The target was an ABM domain-containing protein.

Target sequence: MKRGGFRVLIAYVAVNVLPEKRIEFEQTVLSLQQEFCMITDCLNYNIYKGTDGNTAYFLISEWQNQEALERHFQANSFDVLQGAINNLCEIPDVKFKIASLLENS

Starting minibinder: GRRLFAYAILSGDLDDLEMLRDNGLYSSALSKEKIEKYIKRIKKVKKELRKGKEVDKEIIKFIVDVGYDLAESGIGSPEEVEVIEKMLN

A model of the two together, with the target as the first chain:
């Protein structure tokens, strides 16, 4: 049964981008955001960045269900995101979490 | 790939466990002693991953064990742990 009460999943990634790579990182994640937003199972994909010269970025996405998030992990675009993090960010500062929300829609 | 996300997940778990320890927030699933053991092991595993250790079944089981204990203590849920396990496999 897939009516009301099923869980929406939140994935978030926190990174610190190498200062000289901020423009390249931003261009990459904006392109990925456009790609992710075309997916009917992705409800939201948001990019937040720190202020005052901060290099912190938070990528927060909302997925209709577990299967949608699993497909995201298997997609070529997710591989591109991983590559961007590996090449453009301070690896010791990378954090990843999944949270779930109870939804009625 | 998987090394990056295992490292990142453990960094988040470390933050959660240190918050519990620093505020004295213990539970039956996460005693003071267990939290301190997890913190030590997380730091060791993170160093190994940075040096190139592959994510093997032992590391995945450890991440899953920590995740379930955190969930039983009110941080996260078993469903989130299941998704993480599939992501790492």
């Amino acid at each position: 049964m897939k009516r009301g009460g099923f869980r929406v999943l939140i994935a978030y990634v926190a990174v610190n981008v190498l200062p000289e790579k901020r423009i390249e990182f931003e261009q990459t994640v904006l392109s990925l955001q456009q790609e992710f937003c075309m997916i009917t199972d992705c409800l939201n994909y948001n990019i937040y960045k720190g202020t005052d010269g901060n290099t912190a970025y938070f990528l927060i996405s909302e997925w209709q269900n577990q299967e949608a998030l699993e497909r995201h992990f298997q997609a070529n675009s997710f591989d591109v995101l991983q590559g961007a993090i590996n090449n453009l960010c301070e690896i010791p500062d990378v954090k990843f979490k999944i949270a779930s929300l109870l939804e009625n829609s | 790939g998987r090394r990056l996300f295992a490292y990142a997940i453990l960094s988040g778990d470390l933050d959660d466990l240190e918050m519990l320890r620093d505020n004295g927030l213990y539970s039956s699933a996460l005693s003071k002693e267990k939290i301190e053991k997890y913190i030590k092991r997380i730091k060791k595993v993170k160093k190994e991953l940075r040096k190139g250790k592959e994510v093997d079944k032992e590391i995945i089981k450890f991440i899953v064990d920590v995740g379930y204990d955190l969930a039983e203590s009110g941080i996260g849920s078993p469903e989130e742990v299941e998704v993480i396990e599939k992501m790492l496999n």

All structures and effects on binding here were computational predictions, with nothing measured.

Round 1 tried G12→K + E79→K on the binder. G12, in helix 1, only grazed the target's K95 and K97, and E79, in helix 4, had no consistent partner. According to the prediction, the pair made the binder worse at holding the target, and no reliable binding mode emerged. A lysine next to two target lysines may have been repelled, but the two changes were not separated. The starting design remained the baseline.

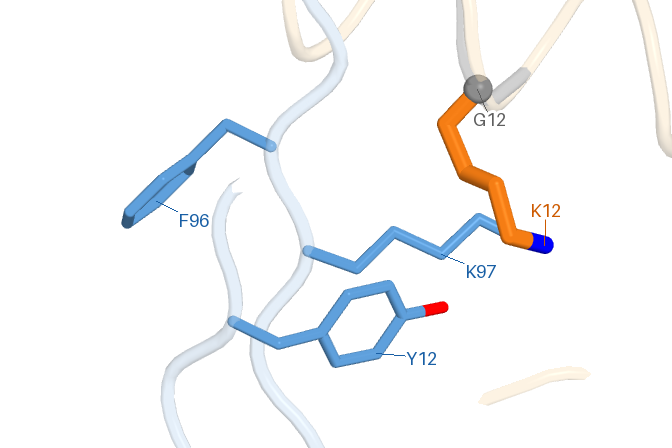
G12→K laid onto the earlier pose, with the old residue gray, the new side chain orange and target Y12, F96 and K97 blue. These views use one predicted model apiece and draw its polar contacts as dashes; the discussion ignores those that don't recur across predictions.

Round 2 was M87→Y in helix 4, where methionine rested against the target's F73, F78 and F96. The change was expected to weaken binding severely and was dropped. The variant could not be placed with confidence. Plausibly, a flexible methionine fitted among those rings in a way that a rigid tyrosine with a polar tip could not.

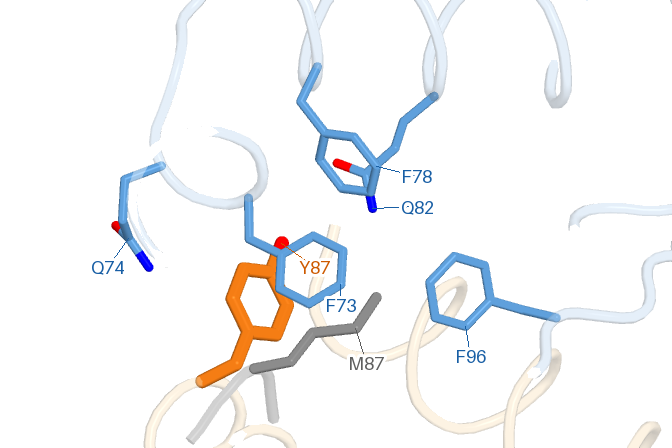
M87→Y with target F73, Q74, F78, Q82 and F96.

Round 3, K86→E, changed the neighboring residue, which formed a salt bridge with target E70. Modeling suggested that the binder lost affinity, so the lysine stayed. There was no dependable complex to inspect, but the charge reversal probably turned an attraction into a repulsion.

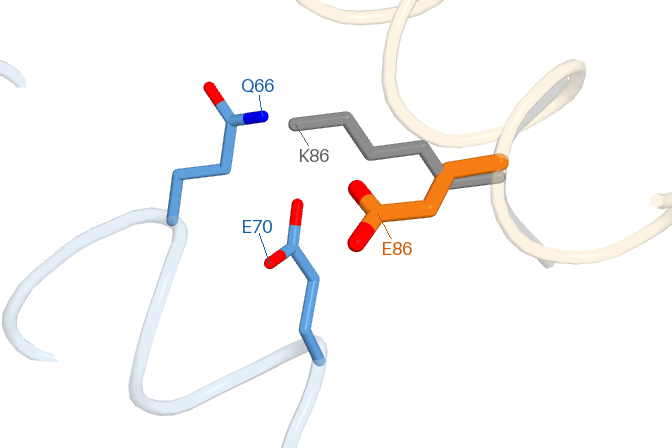
K86→E laid onto the earlier pose, beside target Q66 and E70.

Round 4 combined I9→V + D16→W + M87→I. In helix 1, I9 touched target F96 and D16 paired with target K97, while M87 in helix 4 met the three phenylalanines. The combination badly compromised predicted affinity and was discarded. It gave no trustworthy pose. A shorter side chain at 9, a lost charge at 16 and a branched residue at 87 could each have contributed.

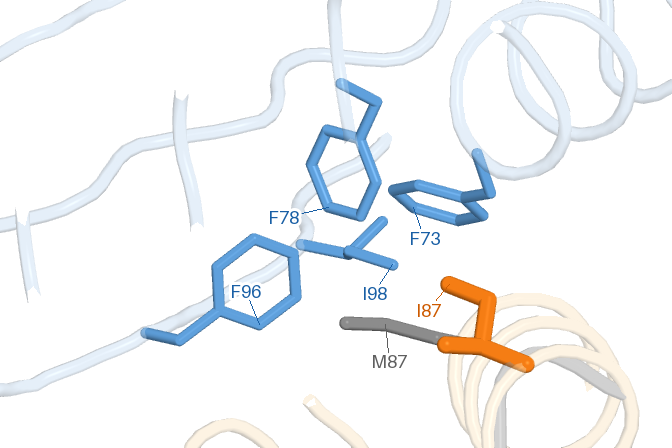
M87→I laid onto the earlier pose, among target F73, F78, F96 and I98.

Round 5 made S11→N in helix 1, where serine only brushed the target's V94 and K95. So here was the deal with this variant: it was predicted to bind better, and it became the baseline. N11 hydrogen-bonded to the backbone of target P92 and V94 and leaned on K95. The pose also shifted, bringing binder Y7 against target I91 and V94, and binder E79 against target R7. Asparagine's longer amide side chain likely reached backbone groups that serine could not.

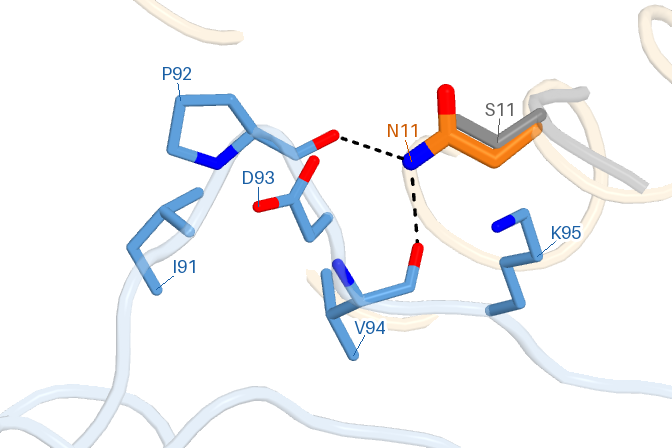
S11→N alongside target I91 through K95.

Round 6 was G1→M, in the binder's N-terminal loop, where glycine made no lasting target contact. The change was classed as affinity-enhancing in the prediction and was carried forward. Methionine made no lasting contact in this model either, so the contacts did not explain the gain.

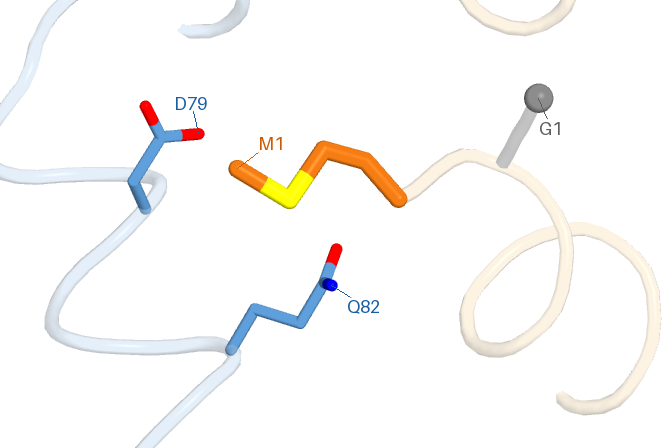
G1→M near target D79 and Q82, with the old binder laid onto the new pose.

Round 7 paired N11→R + V83→S. N11 held the target backbone at P92 and V94 and touched K95, and V83, in helix 4, sat against target Q66 and I98. By the prediction, this left the binder worse at holding the target, and the baseline stood. Arginine kept the K95 contact but lost the backbone hydrogen bonds, while serine traded valine's packing for a hydrogen bond to Q66. Binder Y7 also stopped packing against target V94, as did binder D15 against target K95. Either change could have caused the decline.

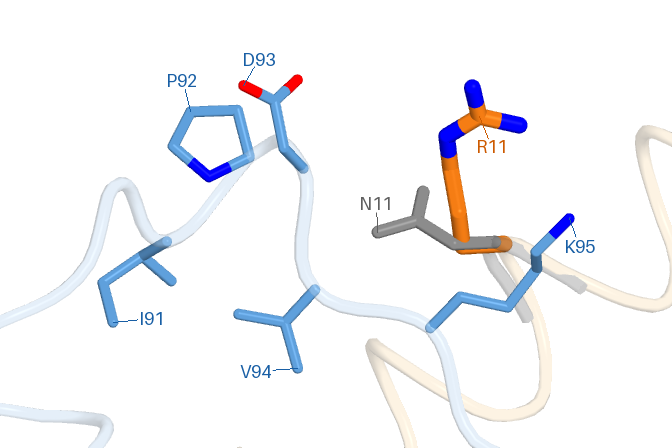
N11→R beside target I91 through K95.

Round 8 tried F5→H + D16→E + M87→L. F5, in helix 1, lay against target F78, Q82 and F96, D16 bridged to target K97, and M87 touched target F73 and F96 in this baseline. The trio was expected to weaken binding and was not kept. E16 preserved the salt bridge and L87 reached all three phenylalanines, whereas H5 gained a hydrogen bond to Q82 but lost F96. That made a polar ring in a greasy site my main suspect, though it was never tested alone.

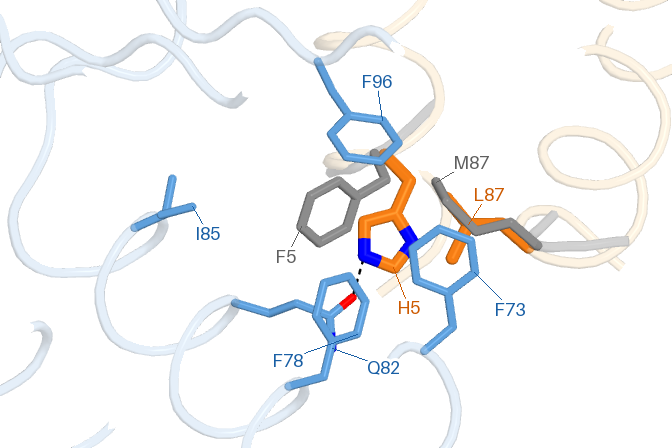
F5→H and M87→L with target F73, F78, Q82, I85 and F96.

Round 9 was M1→K, replacing a methionine that had no regular target partner. Modeling suggested a large loss of affinity, so M1 stayed. The variant had no convincing bound position. This terminus seemed sensitive to side-chain chemistry, for reasons the contacts did not reveal.

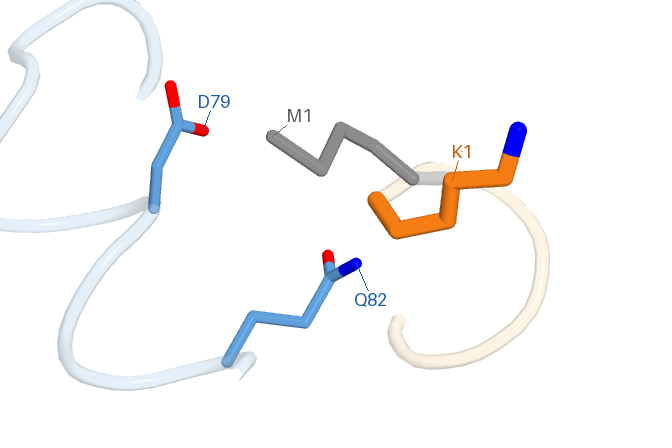
M1→K laid onto the earlier pose, near target D79 and Q82.

Round 10 brought G12→A + K51→S. G12 still only skimmed target K95 and K97, and K51, in helix 2, had no stable contact. The pair boosted computed affinity and became the baseline. A12 settled against target K97, binder V83 picked up target L69, and binder I84 reached target I98, although N11 lost its packing with target K95. Alanine favors a helix more than glycine does and adds a methyl group, which may have helped, but a contribution from S51 could not be excluded.

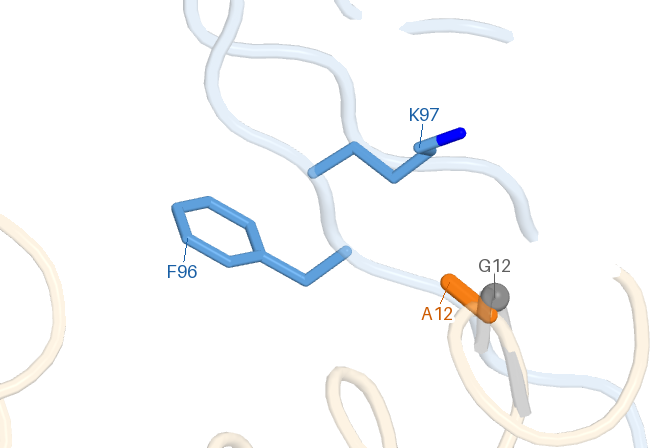
G12→A next to target F96 and K97.

Round 11 made S77→N, at a binder loop position in faint contact with target S100. The deal with this one was that it was predicted to bind about the same, so the baseline kept serine. N77 did hydrogen-bond to S100. Perhaps that bond was worth little more than the bonds to water it replaced.

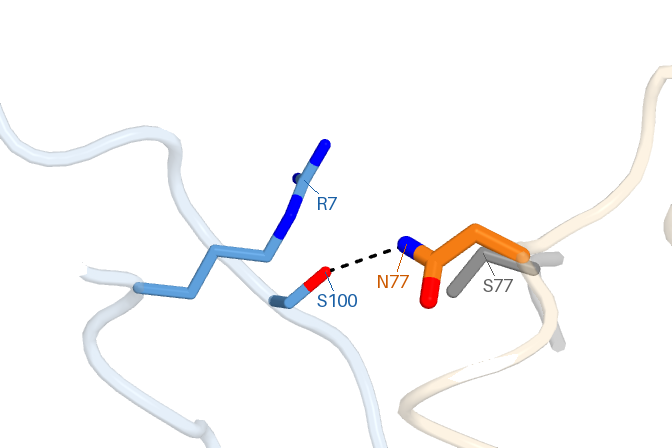
S77→N with target R7 and S100.

Round 12 tested K37→E in helix 2, where lysine had no persistent target contact. The computed classification was affinity-neutral, and the change was not adopted. Glutamate found no partner either, so the position was probably too remote for its charge to matter.

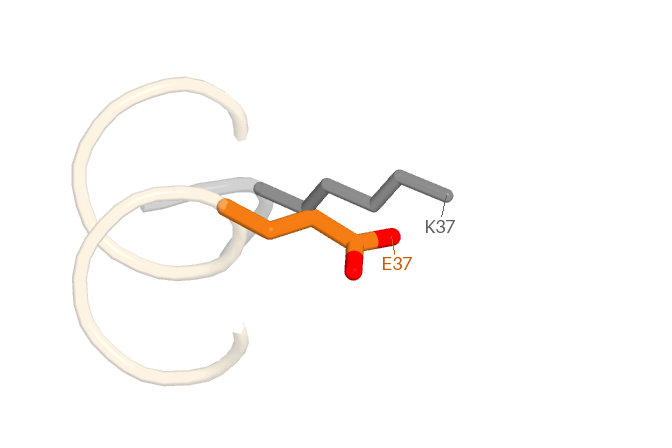
K37→E, with no target residue close enough to draw.

Round 13 combined R2→M + L4→A at the start of helix 1. R2 formed a salt bridge with target D79, and L4 nestled against target Q82, I85 and I91. According to the prediction, the binder became far worse at holding the target, and both changes were dropped. M2 only grazed target Q82, A4 scarcely reached target N86 and V94, and binder Y7 lost V94. The missing charge pair, the missing hydrophobic bulk or both likely loosened this end of the helix.

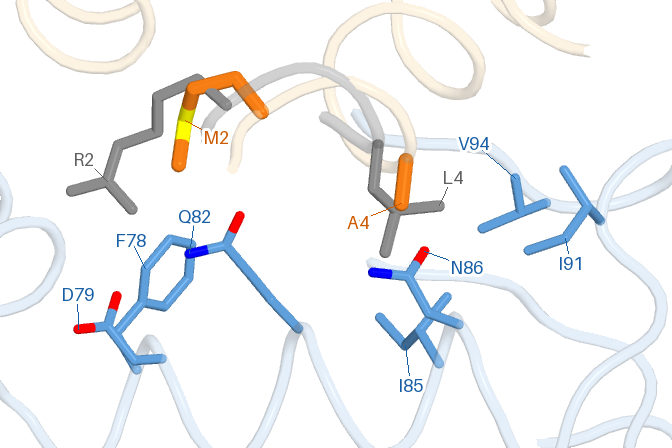
L4→A and R2→M, with target residues including D79, Q82, I85 and I91.

Round 14 tried A12→Q + V83→L + M87→F. A12 touched target K97, V83 fitted among target Q66, L69, F73 and I98, and M87 met target F73, F78 and F96. The set was expected to weaken binding sharply, leaving the baseline in place. Q12 still touched K97, but L83 contacted only target L9 and Q66, F87 kept only F73, and binder L4 lost target I91. My reading was that the bulkier helix 4 residues fitted poorly, though no single change was isolated.

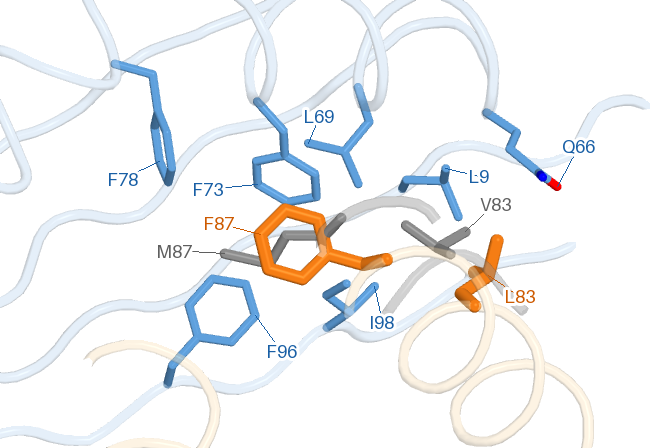
V83→L and M87→F with target L9, Q66, L69, F73, F78, F96 and I98.

Round 15 was M1→K + N11→S. M1 now lightly touched target D79 and Q82, and N11 bonded to the target backbone at P92 and V94. The pair heavily compromised modeled affinity and was rejected. K1 made the same faint contacts as methionine, S11 lost the hydrogen bonds, and binder Y7 and M87 let go of target V94 and F78, respectively. Rounds 5 and 9 suggested that both changes contributed.

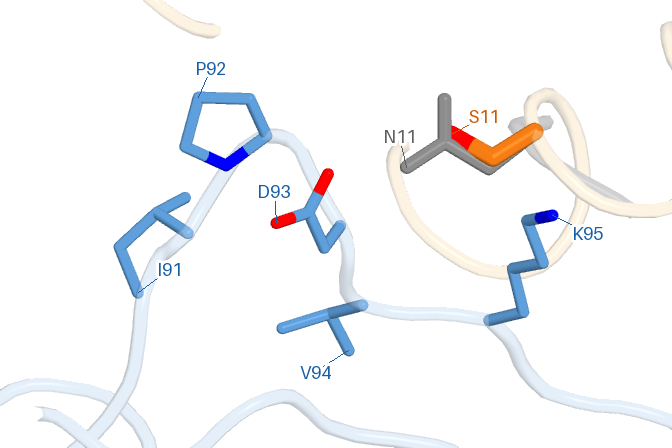
N11→S along target I91 through K95.

Round 16 combined A12→W + D13→S + S77→N. A12 rested on target K97, its helix neighbor D13 had no consistent contact, and S77 just reached target S100. Here the deal was better predicted binding, and all three entered the baseline. W12 spread across target Y12, K95, F96 and K97, N77 hydrogen-bonded to S100, and binder I84 gained target F96, while S13 stayed unengaged. The broad indole plausibly suited this strand surface of aromatic residues and long lysine chains. With S77→N neutral on its own, tryptophan was the likeliest contributor, but it was never separated from D13→S.

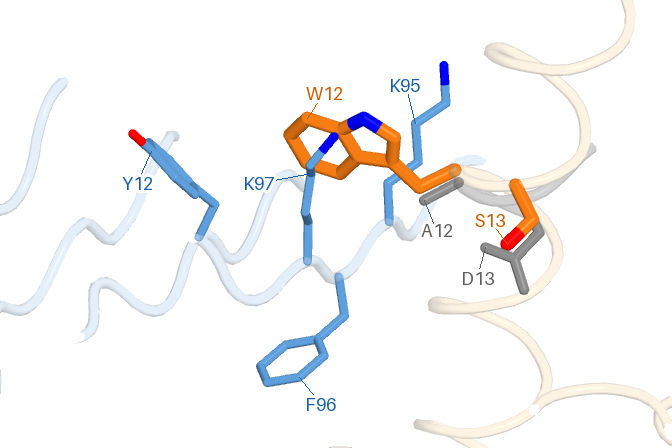
A12→W and D13→S with target Y12, K95, F96 and K97.

Round 17 tested N11→I + E79→S. N11 still bonded to the backbone of target P92 and V94, and E79 by now formed a salt bridge with target R7. Modeling suggested that the binder lost a great deal of affinity, so neither change was kept. No credible pose emerged. Isoleucine's side chain cannot hydrogen-bond and serine has no charge, so both polar anchors were presumably lost.

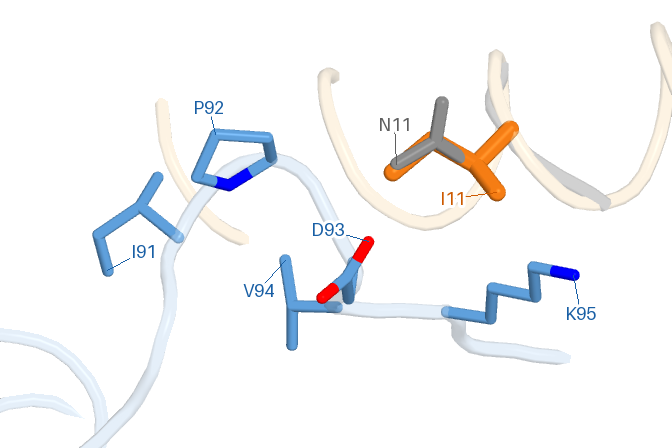
N11→I laid onto the earlier pose, by target I91 through K95.

The best design overall came from round 16. It carried G1→M + S11→N + G12→W + D13→S + K51→S + S77→N, had a confidently modeled interface, and was predicted to bind far better than the start.

Final sequence: MRRLFAYAILNWSLDDLEMLRDNGLYSSALSKEKIEKYIKRIKKVKKELRSGKEVDKEIIKFIVDVGYDLAESGIGNPEEVEVIEKMLN

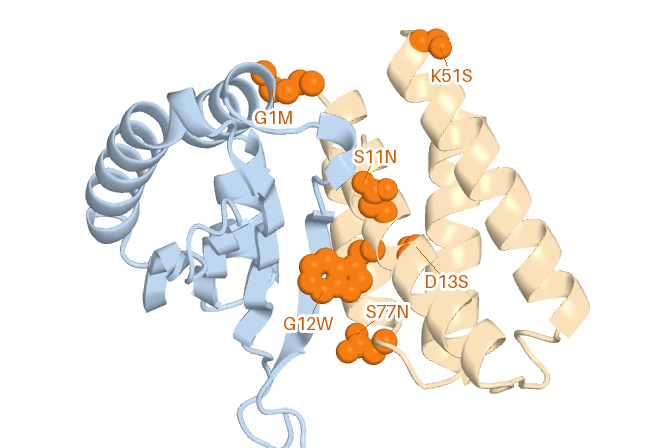
The final complex, with the target pale blue, the binder pale orange and the side chains that differ from the start as orange spheres.

For this target, the predictions favored a helix 1 that combined hydrophobic packing with hydrogen bonds to the target backbone. Binder L4, F5, Y7 and I9 covered a patch including target F78, I85, I91, V94 and F96, and the small A8 made a backbone hydrogen bond with F96. Position 11 did best with asparagine, which reached the backbone of target P92 and V94, and variants with serine, arginine or isoleucine there all fared worse. The best design had a large aromatic at 12, and position 1 preferred methionine to glycine or lysine, eventually contacting target Q82.

On helix 4, the predictions favored a compact valine at 83 and a flexible methionine at 87 against the target's phenylalanines. Tyrosine at 87 was strongly disfavored, while other replacements at these two positions lost only in combinations. Around that core, binder E80 hydrogen-bonded to target S100, and binder D15, D16, E79 and K86 paired with target K95, K97, R7 and E70, respectively. The models argued against reversing the charge at 86 and, less directly, against removing other salt bridges, shrinking L4, making F5 polar or adding bulk at 83 and 87.